Scientist: The target is a bacteriocin immunity protein from Leuconostoc, and the binder is a small protein of 89 residues.
Target sequence: MKGLVLDMKENNILSDINKLLADNISQDEREILSHAKKELEKKSSFPRIISDLRGELTPLAVSQKLSKNVGTLYLKINSHEFQSKNFGGGLIMGWGQTF
Starting binder: DEEEEELEYAFAILQFALEEIRREPFRPSSKDERERYKKLKSLLREAIKRATSLRRRFRSLSGEKAKQSLRRLRNFRTFAKQLLEELEN

A model of the two together, with the target as the first chain:
Amino acid sequence: MKGLVLDMKENNILSDINKLLADNISQDEREILSHAKKELEKKSSFPRIISDLRGELTPLAVSQKLSKNVGTLYLKINSHEFQSKNFGGGLIMGWGQTF
Amino acid sequence: DEEEEELEYAFAILQFALEEIRREPFRPSSKDERERYKKLKSLLREAIKRATSLRRRFRSLSGEKAKQSLRRLRNFRTFAKQLLEELEN
């Protein structure tokens, strides 16, 4: 069952995507965002949708091919607001320690 | 604020690399896993490169906001370099 905060985040992201799809963006950006829109409308797992968005947009960010407005979405989904479940405070535990 | 936006991009790339590492075995064993780790190392190198360029630009600025950004950059670079070293065998 989704909580009120999760529903607000989902609606906020869906609204952002709809605005971007009406904007002048590249075909690569359009395909990525259209897929995320479909997944949101199907009520697929929100954390998975965000993770997939990050993975698909990061190559464009690295190659400097993100439009400014899509880049704003990219930074938003990478913020602490969308990272509610970290393994540890401050430092990531994925290197040379428990794993 | 262009500098701060670029800093956030560098952090976003690092965060993506960290999440991808958590999904994979820490010590890749297959050819496909090793290729993914090469991509992750490339992302980390790019993030470090951006942070180094930004550090130079923020050093030429004055004010408390610039000092705070320099502290974030120092922490970021230290962490990203440590992580990159951990990924190299």
The structures and the binding outcomes discussed here are all computed predictions, not measurements. The first mutant changes two residues in the binder's helix 1, Gln15His and Arg22Met. How does it compare with the start?

Colleague: The modelled interaction gets weaker, so the start remains the current lead. Neither the start nor this mutant settles into a pose the model trusts, so there are no reliable contacts to explain the result. His15 swaps one polar side chain for another, while Met22 gives up a positive charge, and the two effects can't be separated.

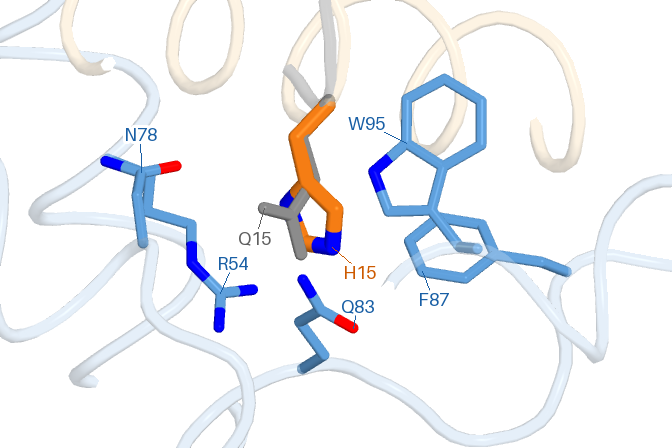
Close-up of Gln15His, with the old side chain gray, the new one orange and the target's residues, including Arg54, Phe87 and Trp95, blue. Dashes in these pictures mark polar contacts in a single prediction; the text counts only contacts that most of the models share.

Scientist: Next, still from the start, comes Ala12Tyr in helix 1 with Phe26Trp in the loop that follows. What happens?

Colleague: Binding is again predicted to be weaker, and neither edit is kept. Tyr12 puts a large aromatic ring where there was only a methyl group, and Trp26 enlarges a ring that was already there. Added bulk may be the trouble, but without a dependable pose that is only a guess.

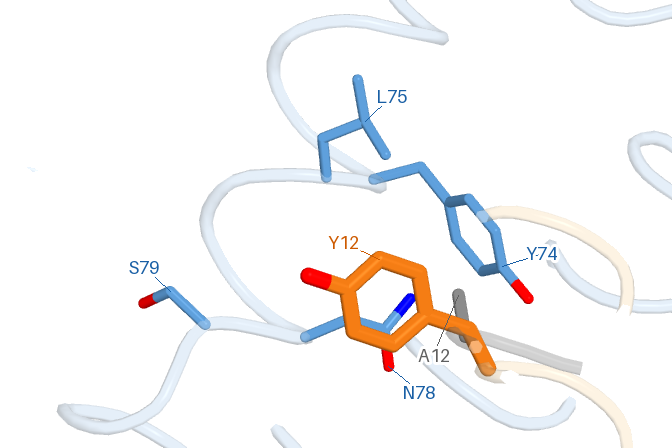
Close-up of Ala12Tyr, with the target's Tyr74, Leu75, Asn78 and Ser79.

Scientist: And Ile13Glu in helix 1, paired with Phe26Tyr in the loop?

Colleague: That one weakens the modelled interaction too, and the start stays in front. Glu13 replaces a greasy side chain with a charged one, which would suit a nonpolar surface poorly. Whether position 13 faces such a surface can't be read from these models, since no pose is reliable yet.

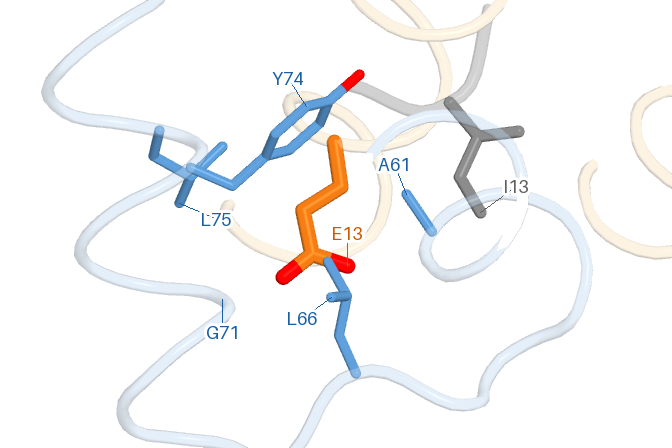
Close-up of Ile13Glu, with the old binder laid onto the new pose and the target's Ala61, Leu66, Gly71, Tyr74 and Leu75.

Scientist: Then there is Glu5Pro with Glu19Lys, both in helix 1.

Colleague: Weaker once more, by prediction, so both edits are dropped. Pro5 removes a negative charge and Lys19 reverses one, so the binder's charge pattern changes considerably. The contacts can't tell us which edit matters, because the pose is still uncertain.

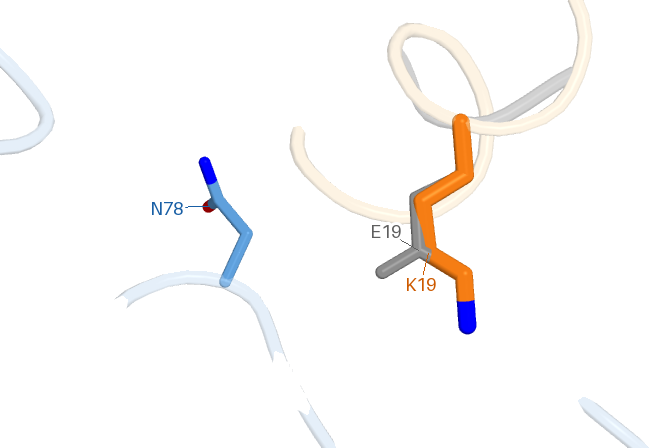
Close-up of Glu19Lys, with the old binder laid onto the new pose and the target's Asn78.

Scientist: The next mutant has Ile13Ala and Ala17Leu, one turn apart on helix 1. Where does it land?

Colleague: Here the modelled interaction gets much stronger, and this mutant becomes the current lead, with both edits carried forward. The backbone of Ala13 now hydrogen-bonds to the target's Tyr74, whereas Leu17 makes no steady contact. One inference is that a smaller side chain at 13 lets the helix sit close to the target. Since the edits arrive together, neither can claim the gain.

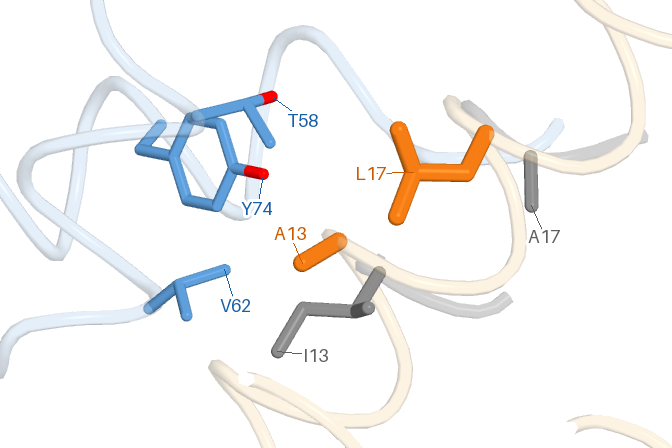
Close-up of Ile13Ala and Ala17Leu, with the target's Thr58, Val62 and Tyr74.

Scientist: From that lead, what do Ala13Pro in helix 1 and Phe79Gln in helix 3 do?

Colleague: They make the predicted binding much weaker, and the lead is unchanged. Before the edits, Ala13 has its backbone hydrogen bond to the target's Tyr74, and Phe79 rests against the target's Thr98. Afterwards there is no trustworthy pose at all. Proline has no backbone NH and tends to disrupt a helix, which may be part of the reason, though Gln79 also loses an aromatic ring.

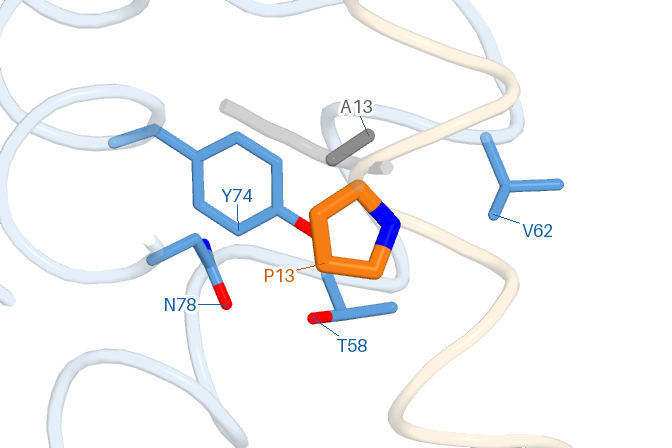
Close-up of Ala13Pro, with the target's Thr58, Val62, Tyr74 and Asn78.

Scientist: Position 13 comes up again, this time as Ala13Met, together with Phe11Trp on the same helix.

Colleague: The modelled interaction weakens sharply, and the lead holds. In the lead, Phe11 lies against the target's Phe99 and Ala13 keeps its bond to Tyr74; in the mutant, neither contact can be relied on. Both new side chains are larger, so crowding is a plausible cause, without showing which one does the harm.

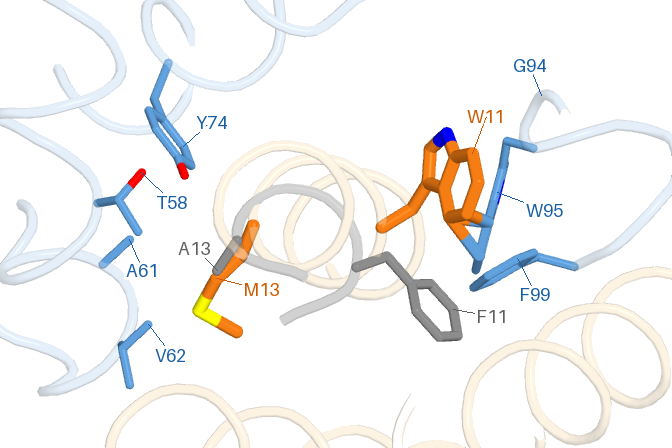
Close-up of Ala13Met and Phe11Trp, with target residues including Tyr74, Trp95 and Phe99.

Scientist: What about Glu19Gln in helix 1 with Arg72His in helix 3?

Colleague: Predicted binding gets weaker, so neither edit is adopted. In the lead, Glu19 forms a salt bridge with the target's Arg54, and Arg72 sits against the target's Phe99; both contacts disappear. Gln19 has no charge to offer Arg54, which fits the loss. The whole pose also shifts, however, so the comparison isn't clean.

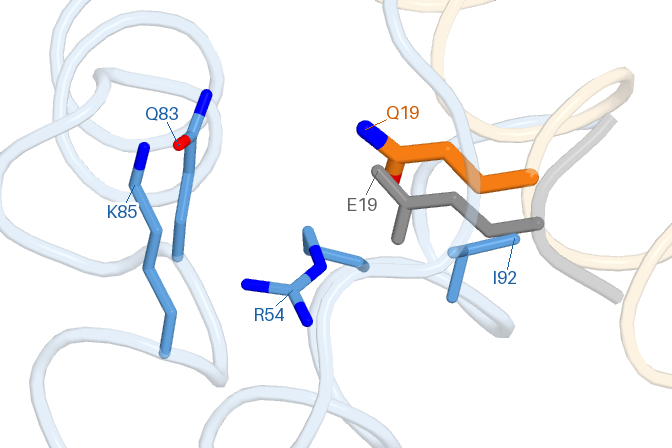
Close-up of Glu19Gln, with the target's Arg54, Gln83, Lys85 and Ile92.

Scientist: Now Glu6Thr in helix 1 and Ala47Glu in helix 2.

Colleague: This mutant is modelled as a much weaker binder, and the lead stays put. Glu6 had been resting on the target's Gln64, while Ala47 only grazed the target's Val62. With the edits, the confident pose is gone. A charged Glu47 beside nonpolar Val62 is a likely mismatch, but losing Glu6 could contribute as well.

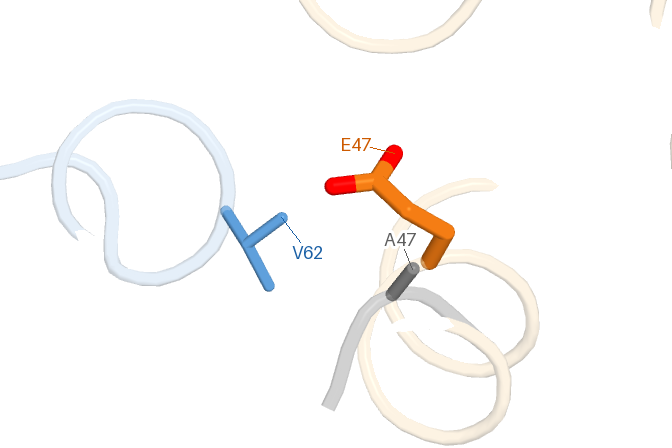
Close-up of Ala47Glu, with the target's Val62.

Scientist: Glu6Asn and Phe16Tyr are next, both in helix 1.

Colleague: The modelled interaction is essentially unchanged, so the edits aren't carried forward. Asn6 still touches the target's Gln64, and Tyr16 lies against the target's Arg54, Gly55 and Thr58 just as Phe16 did. Elsewhere, the binder's Arg72 gains a hydrogen bond to the backbone of the target's Phe99. Similar contacts at both edited positions agree with the flat result.

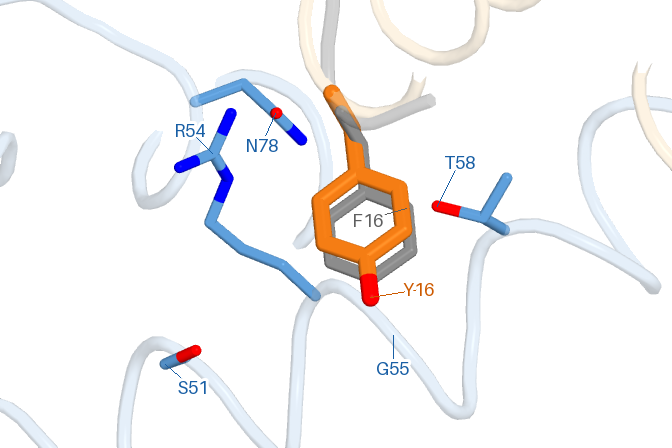
Close-up of Phe16Tyr, with the target's Ser51, Arg54, Gly55, Thr58 and Asn78.

Scientist: How does the lead respond to Glu5His and Tyr9Ile, near the start of helix 1?

Colleague: The modelled interaction gets stronger, and both edits join the current lead. Glu5 had a salt bridge with the target's Lys68. His5 instead hydrogen-bonds to the backbone of Lys68 and packs against Lys68 and Thr72. Tyr9 had touched the target's Leu66, Gly71 and Leu75; Ile9 lies on Ala61, Gly71, Tyr74 and Leu75, a largely nonpolar patch that should welcome a greasy side chain. The binder's Arg50 also gains a hydrogen bond to the backbone of Ala61, while Ala13 loses its bond to Tyr74. The edits' shares remain unknown.

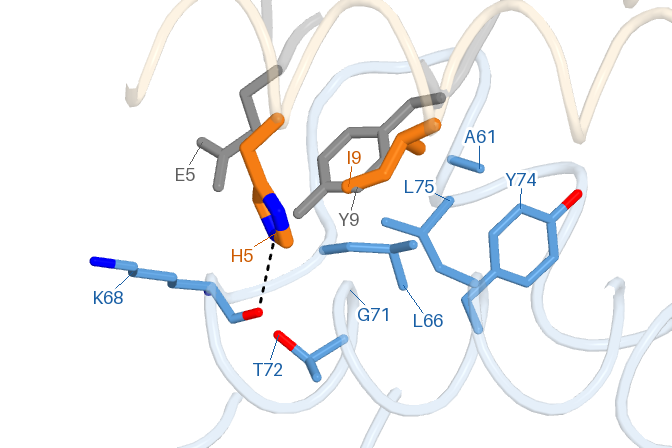
Close-up of Tyr9Ile and Glu5His, with target residues including Ala61, Lys68, Thr72, Tyr74 and Leu75.

Scientist: Phe16Tyr returns on this new lead, now with Phe76Leu in helix 3. What is the outcome?

Colleague: A much stronger modelled interaction, so this mutant takes over as the current lead and keeps both edits. Tyr16 covers the same target residues as Phe16: Arg54, Gly55 and Thr58. Leu76 gives up Phe76's contact with the target's Phe99, and the binder's Leu14, Glu19 and Glu46 each lose a contact too. In return, Ala47 packs on Val62, and Arg50 hydrogen-bonds to the target's Gln64. That balance doesn't explain so large a gain. Phe16Tyr came with no clear change in its earlier pairing, so it can't simply be given the credit here.

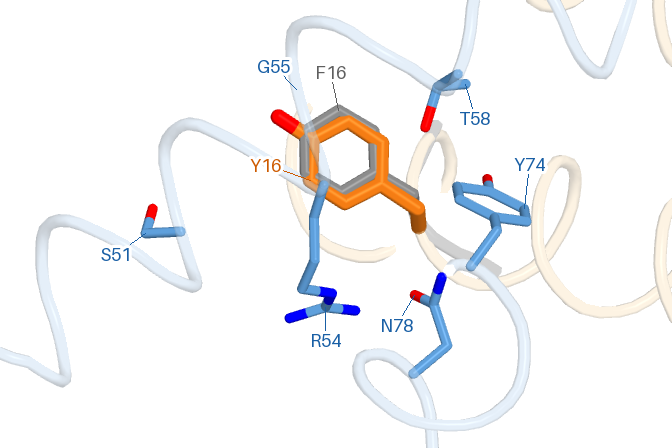
Close-up of Phe16Tyr, with target residues including Arg54, Gly55, Thr58 and Tyr74.

Scientist: Two neighbours in helix 2 change next: Glu46Asp and Ala47Pro.

Colleague: Predicted binding becomes far weaker, and the lead stands. Asp46 and Pro47 both touch the target's Val62, so contact there isn't what is missing. Arg50 does lose its hydrogen bond to Gln64. Proline within a helix may disturb the backbone that positions Arg50, though Glu46Asp is not ruled out.

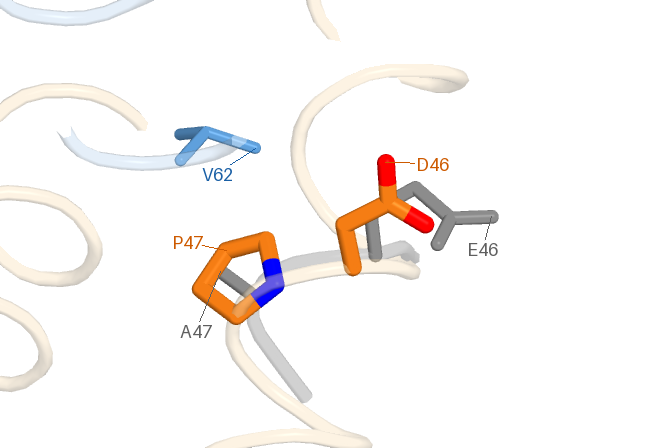
Close-up of Ala47Pro and Glu46Asp, with the old binder laid onto the new pose and the target's Val62.

Scientist: What do Arg23Lys, at the end of helix 1, and Glu24Tyr, in the loop after it, change?

Colleague: Almost nothing: the modelled interaction holds level, and the lead is kept as it was. None of these side chains, old or new, steadily touches the target, which fits the lack of effect.

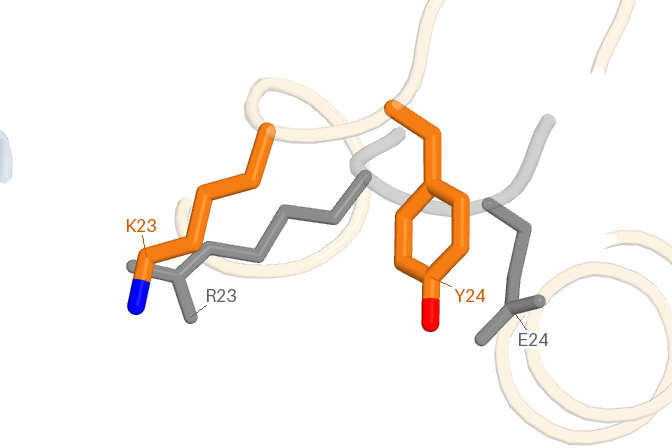
Close-up of Arg23Lys and Glu24Tyr, where no target residue is near enough to be drawn.

Scientist: Back in helix 2, there is Leu43Phe with Ala47Asp.

Colleague: The modelled interaction gets much weaker, so both edits are discarded. Phe43 still packs on the target's Pro59, as Leu43 did, and Asp47 still touches Val62. Arg50 trades its hydrogen bond to Gln64 for one to the backbone of Ala61. A charge at 47 against nonpolar Val62 is a reasonable suspect, but the larger Phe43 may also play a part.

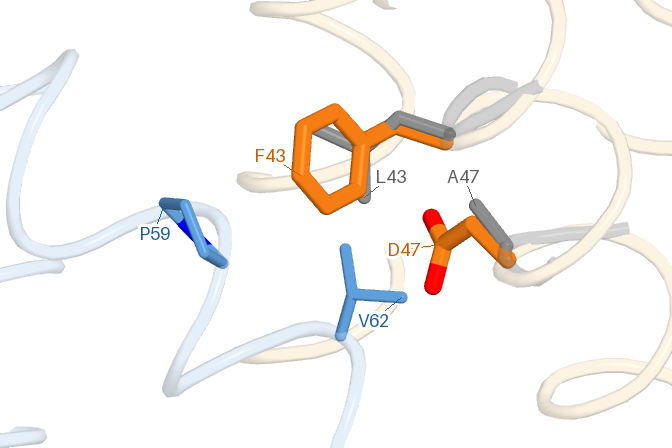
Close-up of Leu43Phe and Ala47Asp, with the old binder laid onto the new pose and the target's Pro59 and Val62.

Scientist: And Arg23Lys again, now with Lys65Arg in helix 3?

Colleague: No real difference in predicted binding, and the lead doesn't change. Both edits preserve a positive charge, and neither position has a steady contact with the target before or after.

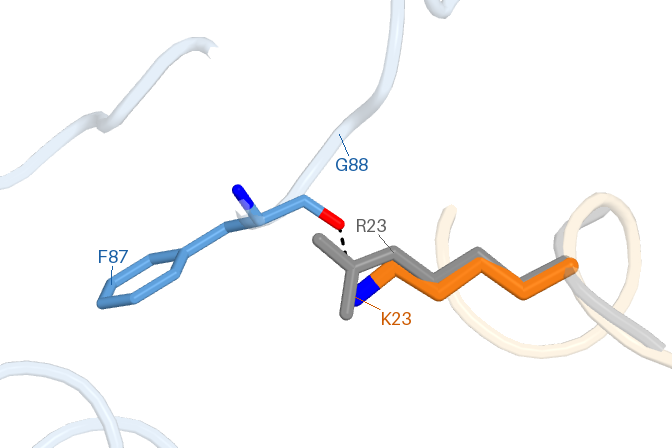
Close-up of Arg23Lys, with the old binder laid onto the new pose and the target's Phe87 and Gly88.

Scientist: Consider Leu17Ile in helix 1 with Leu43Ala in helix 2.

Colleague: The modelled interaction stays about the same, so the current lead is retained. Ile17 still packs on the target's Thr58, as Leu17 does. Ala43 loses the contact with Pro59, apparently at little cost, unless Ile17 makes up for it.

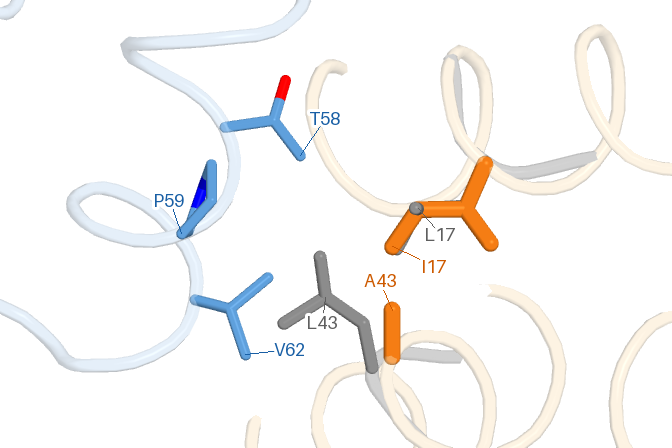
Close-up of Leu17Ile and Leu43Ala, with the target's Thr58, Pro59 and Val62.

Scientist: So which design ends up best overall?

Colleague: The one that gained Phe16Tyr and Phe76Leu, on top of Ile13Ala, Ala17Leu, Glu5His and Tyr9Ile. Its modelled interaction is far stronger than the start's, and its predicted interface is confident.
Final binder: DEEEHELEIAFAALQYLLEEIRREPFRPSSKDERERYKKLKSLLREAIKRATSLRRRFRSLSGEKAKQSLRRLRNLRTFAKQLLEELEN

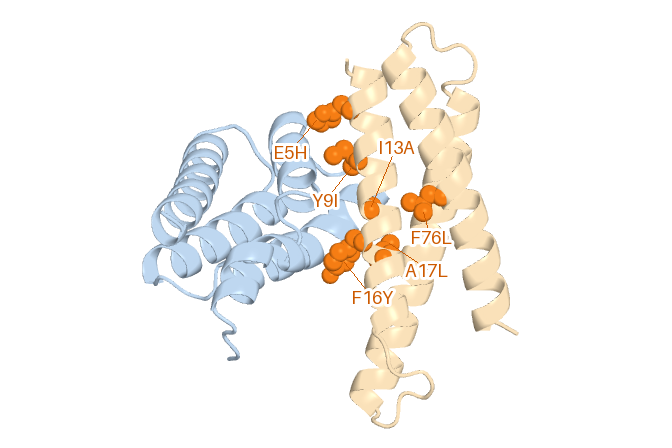
The whole final complex, with the target pale blue, the binder pale orange and the side chains that differ from the start shown as orange spheres.

Scientist: What does this target want from a binder, then?

Colleague: The predictions favor a binder whose helix 1 carries most of the interface, with helix 2 supporting it. At position 9, a greasy Ile suits the target's patch of Ala61, Leu66, Gly71, Tyr74 and Leu75. At 5, His can bond to the backbone of Lys68, though it was only tested alongside Ile9. Tyr16 fits against Arg54, Gly55 and Thr58, where Phe makes the same contacts. Leu or Ile at 17 can cover Thr58.

Charge seems to matter at 19: Glu pairs with the target's Arg54, and both mutants that replace it are predicted to be weaker, each with a second edit present. Helix 2 offers Arg50, which bonds to Gln64.

Scientist: And what should a designer avoid?

Colleague: The predictions speak against bulk or proline at 13, where Ala is in every leading design after the start. They also favor keeping the small, uncharged Ala at 47, beside Val62: Glu, Pro and Asp there all come with much weaker predicted binding, although always with a partner edit. Position 43 looks more forgiving, since losing its contact with Pro59 costs little in the one mutant that does so. Positions 23, 24 and 65, away from steady contact, seem to offer little to gain or lose in the swaps tried.